A glutamate in a surface loop of the bacterial killer suppression protein HigA lay at the heart of the site, where both chains of an antibody Fv converged on it. All structures and outcomes described here came from computation, and none was measured.

Target: MYIGYKNSKLKKICKDLKSATKVLPQNIKSDRLFVRMRDLAGFDTMADIPADPPFRLHRWLGKRQSQWTIDIQGLYRIHFVPTGEFDSDENGNPILATVSEIIIVDIGDFHDW

Starting Fv: VH: QVQLVQSGAEVKKPGSSVKVSCKASGGNVSDFILSWVRQAPGQGLEWMGWIFPEYDITNYAQKFQGRVIITADESSNTAYMELNSLKSEDTAVYYCAKLVEPVRLPSGSISGYNRYIWGQGTMVTVSS VL: DIVLTQTPLSLPVSLGDQASISCRSSQSLLRSNGNTYLHWYLQKPGQSPKLLIYKVSNRESGVPDRFSGSGSGTDFTLKISRVEAEDLGVYFCSQGGHLLSSTFGAGTKLELK

This is the structural model for those sequences.
């Protein structure tokens, strides 16, 4: 998949060990983040992202219903939105097999969402 | 029912900057993706960038990276496009345009990010 | 960045003629999801552009069947089987790029001889 970033800070966190280590808790291994980012880049579409562990892809149901998450470790998740051109079903939900681009919008603790 | 109304025409000198406004009505500027597109006289359309204020995301065309700043102000329901270091080739009509959200319609039509609601355009002339 | 090259830039016709407009991309527009986001618009004088054909060959609702799109990879064509007066204006192709970027062709003016 093609991966964009909300800002340059998030891009550095997702690509640079020193930046990731500064923002993740000490008990979160920064290499787990890089493995998830590599796996995201390797999937062709969001339909390829497993709903089962270790990813647990799911849609956030709160105020920001367009956001999706996958697990890094513990309660820490990667938050992203579908982007690019894609198709929707009759209810307005993304057809995940057509979503080939995402934007990383946050990396953080589930408790604030 | 979103409507977009842009600021008036401007005449600028090379090296200066321009800031075009795009006021939304019938919807909140924070809730949609707003694109800026220009059209030089007798030329095609050229995408400059977009803003999605809800997520605080901007995306700029590589050609304009470093020269364009796109912002939105929720309190005035207005978006802005600022283009710096103006050159004569920046003479164009500048449009703001709302991308229509992907929605399945009862008619069976497929919605997507390929439909627009356009502002009226703002002529910017760059001459010495 | 992707460049779209349209030919011809001006197409004089008589009513009832067949018209054919070409759009060539500097790189393949085939996405990893199997879709090609190449679209055709008509801009009539004093009006905003309106979508005619999306994803190469799909007619937008309300577009007559005399309009057809075809092509793949880098080469795309819009055809009008029998030109009517309401078809006059500027036609342009566009592609939906990465992260909802867009590229537009220079346009083809369909005009009476």
């Amino acid at each position: 998949m093609y991966i964009g970033y909300k800002n340059s800070k998030l891009k550095k966190i997702c690509k640079d060990l020193k930046s990731a280590t500064k923002v993740l808790p000490q008990n979160i291994k920064s290499d787990r983040l890089f493995v998830r980012m590599r796996d995201l880049a390797g999937f062709d579409t969001m339909a390829d992202i497993p709903a089962d562990p270790p990813f647990r892809l799911h849609r956030w149901l709160g105020k920001r219903q367009s956001q999706w998450t996958i697990d890094i470790q513990g309660l820490y998740r990667i938050h992203f939105v579908p982007t690019g051109e894609f198709d929707s079903d009759e209810n307005g939900n993304p057809i995940l097999a057509t979503v080939s681009e995402i934007i990383i919008v946050d990396i953080g603790d589930f408790h604030d969402w | 029912q979103v409507q977009l109304v842009q600021s008036g025409a401007e005449v600028k000198k090379p090296g200066s900057s321009v800031k075009v406004s795009c006021k939304a009505s019938g919807g909140n500027v924070s809730d949609f993706i707003l694109s800026w597109v220009r059209q030089a006289p007798g030329q095609g359309l050229e995408w400059m960038g977009w803003i999605f204020p809800e997520y605080d995301i901007t995306n700029y065309a590589q050609k304009f990276q470093g020269r364009v700043i796109i912002t939105a102000d929720e309190s005035s329901n207005t978006a802005y496009m600022e283009l710096n270091s103006l050159k004569s080739e920046d003479t164009a009509v500048y449009y703001c345009a709302k991308l229509v959200e992907p929605v399945r319609l009862p008619s069976g039509s497929i919605s997507g990010y390929n439909r627009y609601i356009w502002g009226q355009g703002t002529m910017v002339t760059v001459s010495s | 960045d992707i460049v779209l090259t349209q030919t011809p830039l001006s197409l004089p016709v008589s009513l009832g003629d067949q018209a054919s407009i070409s759009c060539r991309s500097s790189q393949s527009l085939l996405r990893s999801n199997g879709n090609t986001y190449l679209h055709w618009y008509l801009q009539k004088p004093g009006q905003s552009p309106k979508l005619l054909i999306y994803k190469v060959s799909n007619r937008e609702s309300g577009v007559p069947d005399r309009f057809s799109g075809s092509g793949s990879g880098t080469d795309f064509t819009l055809k009008i089987s029998r030109v009517e007066a309401e078809d006059l204006g500027v036609y342009f192709c566009s592609q939906g790029g990465h992260l909802l970027s867009s590229t537009f062709g220079a346009g083809t003016k369909l005009e009476l001889k």

Antibody residues carry the prefix H: (heavy) or L: (light) and are numbered sequentially along each chain; target residues have no prefix. The glutamate, Glu85, was surrounded by H:Tyr113, L:Tyr37, L:His39 and L:Leu100. On the target's strands, CDR-H2 covered Val81 and Ile103, while CDR-L3 met Tyr2, Gly4 and Glu101. Each variant was built on and compared with the template, the best design up to that point.

H:Tyr113→Lys was predicted to be severely damaging. The CDR-H3 tyrosine had rested against Glu85 and Phe86, whereas the lysine variant could not be placed reliably. A positive charge beside this acidic loop apparently could not replace a broad aromatic surface.

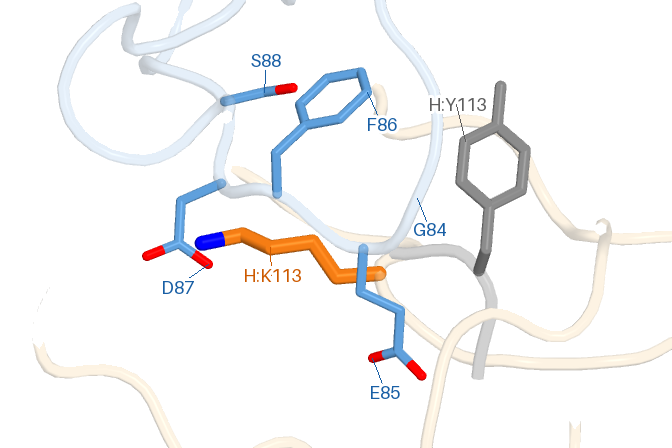
H:Tyr113→Lys is overlaid on the template's pose near Glu85 and Phe86, with the old side chain gray, the new one orange and target residues blue. These views use one predicted model apiece and draw its polar contacts as dashes; only those that persist from model to model count as bonds in the text.

L:Leu100→Ser ranked far worse. This CDR-L3 leucine had covered Gly84 and Glu85, and serine left the binding arrangement uncertain. Glycine exposes the backbone to close packing, for which serine was probably too small and polar.

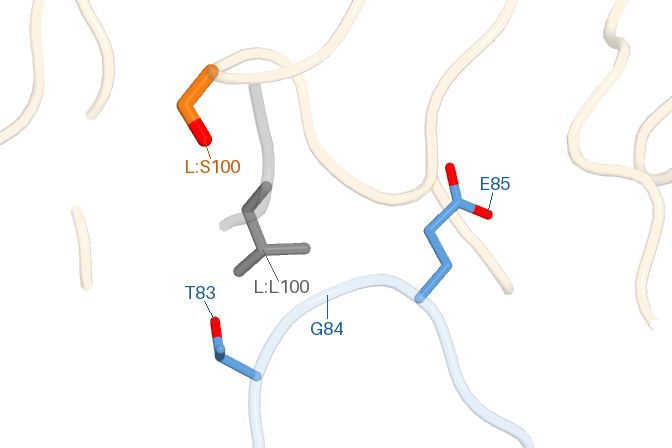
L:Leu100→Ser is superimposed on the template's pose beside Thr83, Gly84 and Glu85.

The calculation strongly disfavored L:His39→Lys. The CDR-L1 histidine had hydrogen-bonded to Glu85. Lysine could in principle form a salt bridge, but no dependable complex emerged, perhaps because its long side chain fitted poorly in place of a compact ring.

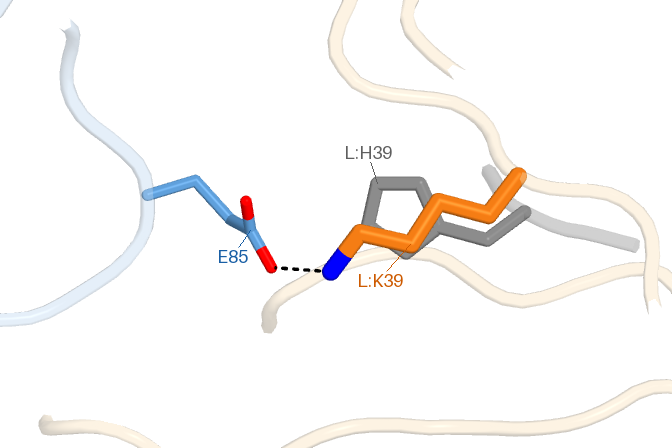
L:His39→Lys is shown with Glu85.

With H:Leu99→Arg, predicted affinity rose. The leucine, at the base of CDR-H3, had made no lasting contact with the target; arginine reached Glu85, lay against it and formed a salt bridge. Farther along the loop, H:Pro102 and H:Arg104 gained main-chain hydrogen bonds to the backbone of Ser88, and H:Val103 met Glu90. The charge pair may thus have helped settle the whole loop. This variant became the template.

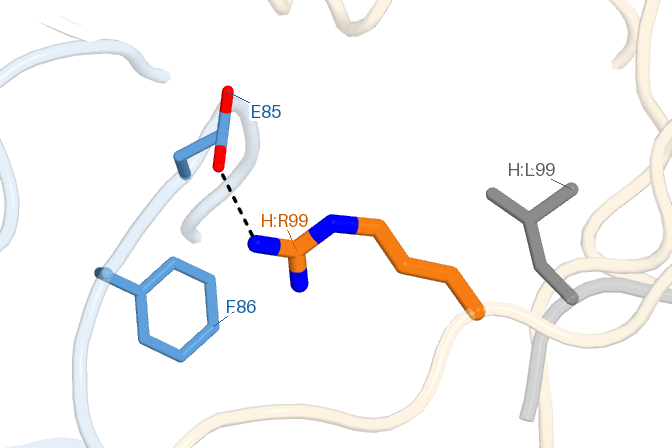
H:Leu99→Arg appears beside Glu85 and Phe86.

H:Glu101→Gln + L:Leu100→Pro was expected to hurt considerably. In CDR-H3, the glutamate had only grazed Phe86 and Ser88, whereas glutamine packed against Phe86 and hydrogen-bonded to its backbone. Proline gave up the leucine's contact with Gly84 and scarcely reached Tyr2. New contacts from H:Asp31 to Gln65 and from L:Leu99 to Thr83 did not compensate. This variant alone could not show which substitution was responsible.

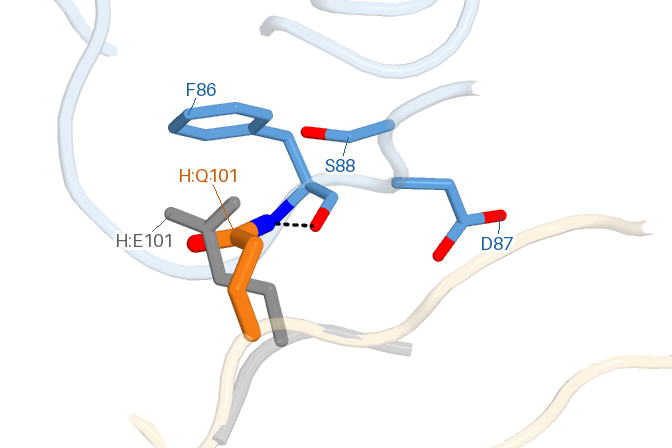
H:Glu101→Gln, one of the paired substitutions, is shown with Phe86, Asp87 and Ser88.

H:Glu54→Asp ranked far below the template. The CDR-H2 glutamate had made only marginal contact with Arg64 and Gln65, and the aspartate variant had no trustworthy placement. Those light contacts did not explain so large a penalty for removing one methylene group.

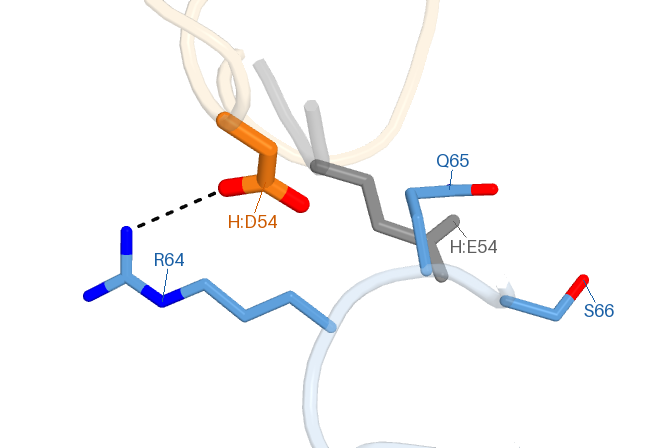
H:Glu54→Asp is drawn near Arg64, Gln65 and Ser66.

Predicted affinity fell sharply with L:Leu100→Ile. Leucine had lain against Gly84, but its isomer yielded no well-defined complex. Since both are hydrophobic and equal in size, the position appeared to select for shape, with isoleucine branching too near the backbone.

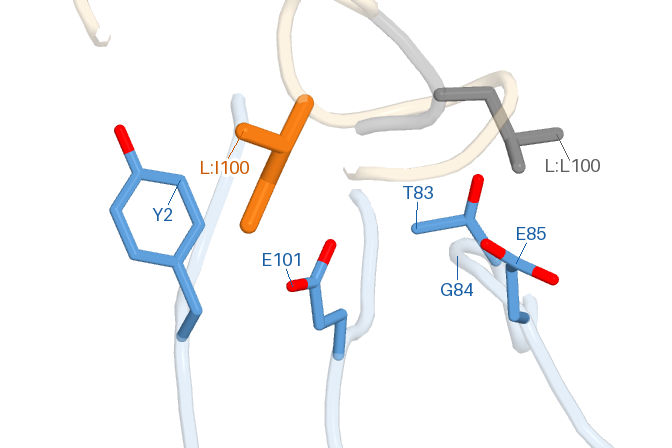
L:Leu100→Ile is laid onto the template's pose among Tyr2, Gly84, Glu85 and Glu101.

L:Leu99→Asn was predicted to be tolerated, ranking about level with the template. This CDR-L3 leucine had touched Tyr2, Gly4 and Ile103 while its backbone hydrogen-bonded to Glu101. Asparagine kept all but the Gly4 contact and added a hydrogen bond to Thr83, plausibly an even exchange. The template retained leucine.

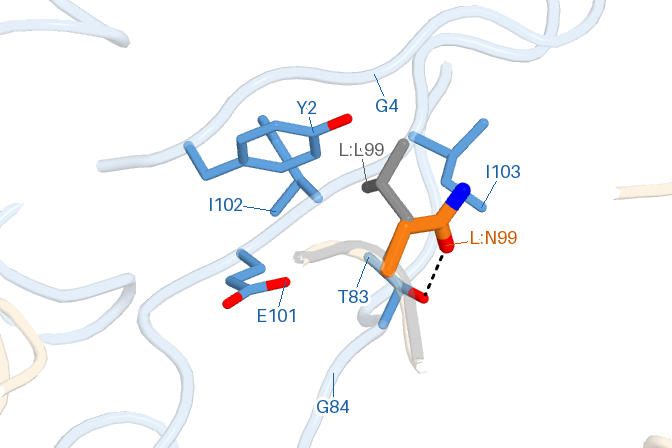
L:Leu99→Asn is shown amid Tyr2, Gly4, Thr83, Glu101 and Ile103.

L:Leu100→Phe ranked worse. Phenylalanine kept the leucine's contact with Gly84 and extended to Glu85, but L:Tyr37 lost its hydrogen bond to the Glu85 backbone. The ring probably supplied suitable nonpolar surface while crowding its surroundings, which would account for a milder penalty than serine or isoleucine had incurred.

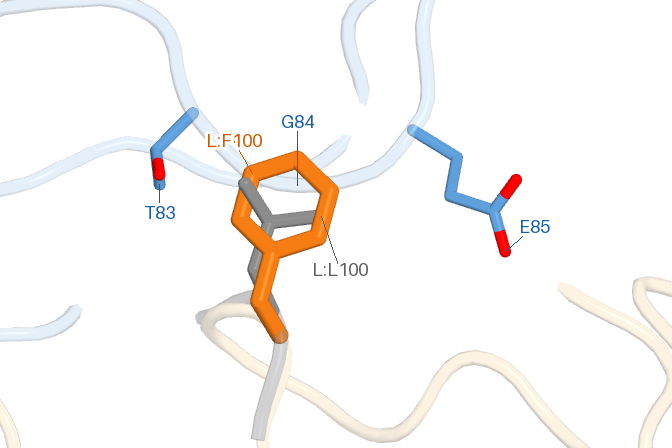
L:Leu100→Phe is drawn beside Thr83, Gly84 and Glu85.

L:Leu99→Ile was heavily disfavored by the calculation. Isoleucine preserved the backbone bond to Glu101 and the contacts with Tyr2 and Gly4, but touched Ile3 instead of Ile103. Elsewhere, H:Arg99 lost its salt bridge to Glu85, and L:His98 lost its packing and hydrogen bond with Glu101. Leucine and asparagine both branch at the γ-carbon, so the β-branch of isoleucine may have shifted the surrounding interface.

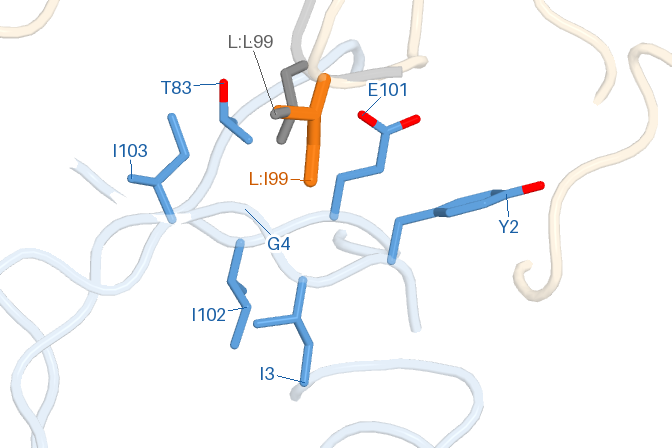
L:Leu99→Ile appears with Tyr2, Ile3, Gly4, Glu101 and Ile103.

H:Ile57→Tyr was predicted to be highly damaging. The CDR-H2 isoleucine had nestled against Lys6 and Ile103, whereas the tyrosine variant found no convincing orientation. A space suited to an aliphatic side chain was perhaps too tight for a phenol ring.

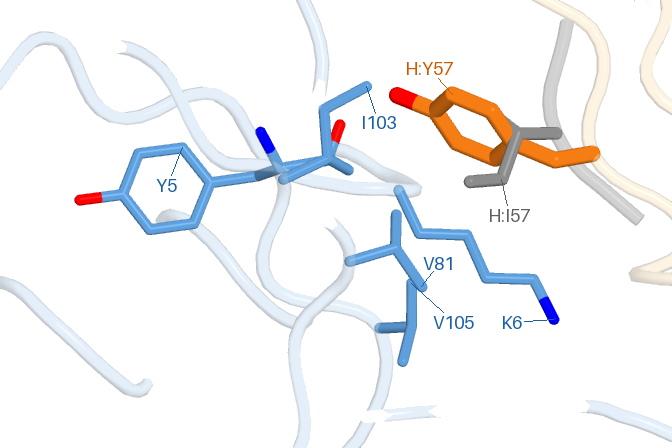
H:Ile57→Tyr is overlaid on the template's pose near Lys6, Val81, Ile103 and Val105.

H:Glu101→Gln on its own was predicted to be advantageous. Where glutamate had merely brushed the target, glutamine lay against Phe86 and hydrogen-bonded both to its backbone and to Ser88, although H:Arg99 lost its packing against Glu85. An amide can donate hydrogen bonds, and removing a negative charge probably also eased repulsion from the acidic loop. This variant became the template, and it pointed to proline as the likely liability in the earlier pair.

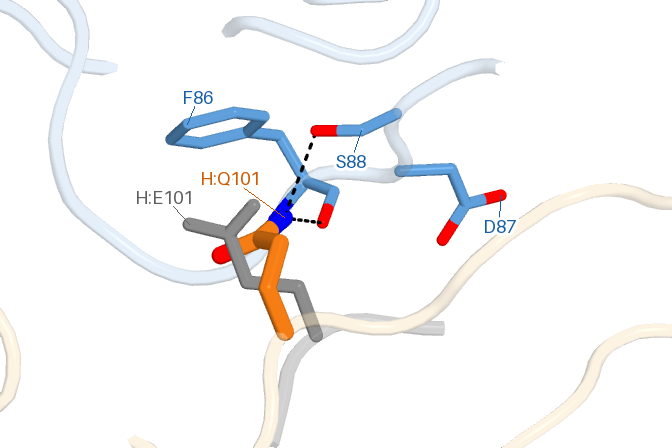
H:Glu101→Gln is shown beside Phe86, Asp87 and Ser88.

H:Asn114→Ser left predicted affinity essentially unchanged. At this CDR-H3 position, both side chains hydrogen-bonded to Glu85, suggesting that a hydroxyl could stand in for the amide. An added contact between L:Leu99 and Ile103 brought no evident benefit, and the template kept asparagine.

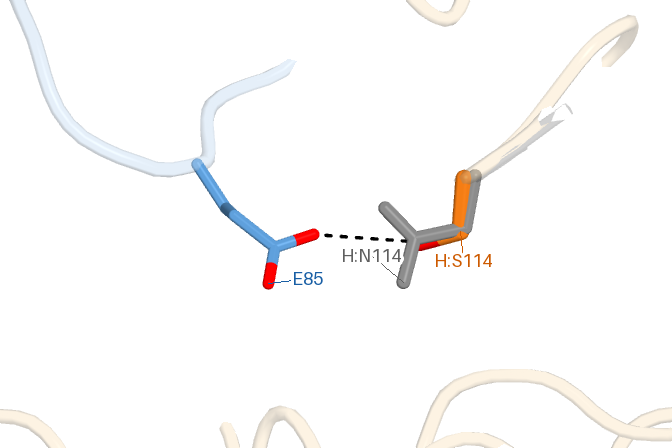
H:Asn114→Ser is drawn with Glu85.

H:Ser111→Lys + L:Gly96→Ile was favored by the calculation. Neither serine nor lysine at the CDR-H3 position touched the target consistently. In CDR-L3, glycine had bonded to Glu85 through its backbone, whereas isoleucine packed against that residue. H:Arg104 gained contact with Asp87, while L:Ser32 lost its contacts with Asp44 and L:Asn33 its hydrogen bond to the Thr98 backbone. Closer enclosure of Glu85 or extra positive charge could have helped, but neither substitution was tested alone. Both were carried forward.

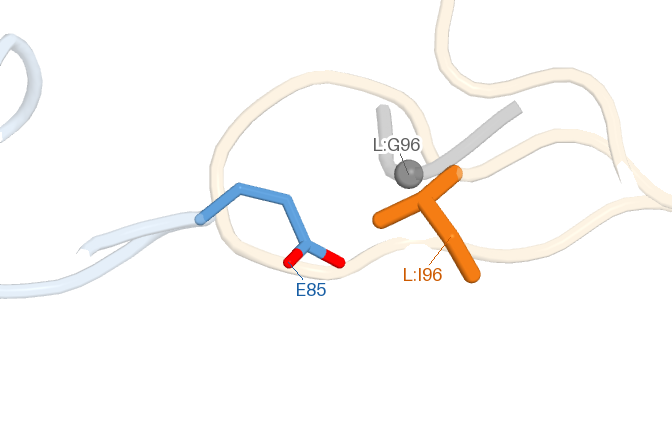
L:Gly96→Ile, one of the paired substitutions, appears beside Glu85.

The best design overall combined H:Leu99→Arg + H:Glu101→Gln + H:Ser111→Lys + L:Gly96→Ile. It ranked far above the starting Fv, and its interface was predicted with confidence.

Final Fv: VH: QVQLVQSGAEVKKPGSSVKVSCKASGGNVSDFILSWVRQAPGQGLEWMGWIFPEYDITNYAQKFQGRVIITADESSNTAYMELNSLKSEDTAVYYCAKRVQPVRLPSGSIKGYNRYIWGQGTMVTVSS VL: DIVLTQTPLSLPVSLGDQASISCRSSQSLLRSNGNTYLHWYLQKPGQSPKLLIYKVSNRESGVPDRFSGSGSGTDFTLKISRVEAEDLGVYFCSQIGHLLSSTFGAGTKLELK

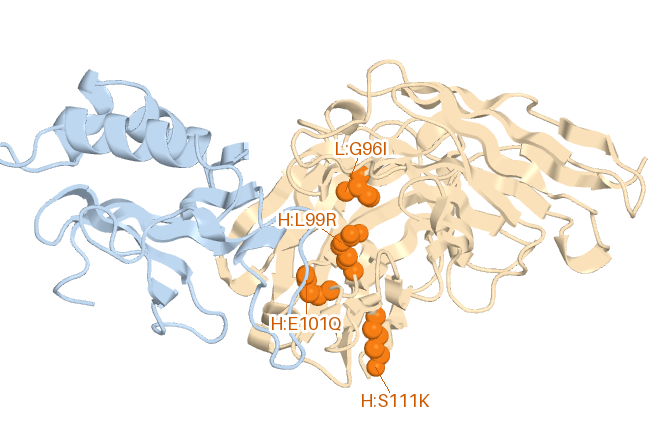
The whole final complex is shown with the target pale blue, the Fv pale orange and the side chains that differ from the start as orange spheres.

The predictions favored a binder that enclosed Glu85, pairing its charge with H:Arg99 and lining it with the aromatic or aliphatic side chains of H:Tyr113, L:Tyr37, L:Ile96 and L:Leu100. Along the adjoining acidic loop they preferred a neutral hydrogen-bond donor, H:Gln101, supported by main-chain bonds to Ser88 and a salt bridge from H:Arg104 to Asp87. On the strands, H:Tyr55, H:Ile57 and L:Leu99 supplied packing, while L:Arg31 and L:His98 engaged Glu101. Arg64 was met by the acidic H:Asp31 and H:Glu74.

Asparagine for L:Leu99 and serine for H:Asn114 were tolerated. The calculation argued against lysine in place of H:Tyr113 or L:His39, a shorter acid for H:Glu54, a bulky ring for H:Ile57, β-branching at L:Leu99, and every replacement tried for L:Leu100. Positive charge near Glu85 was favored where it added a contact, but disfavored where it displaced a ring that already made one.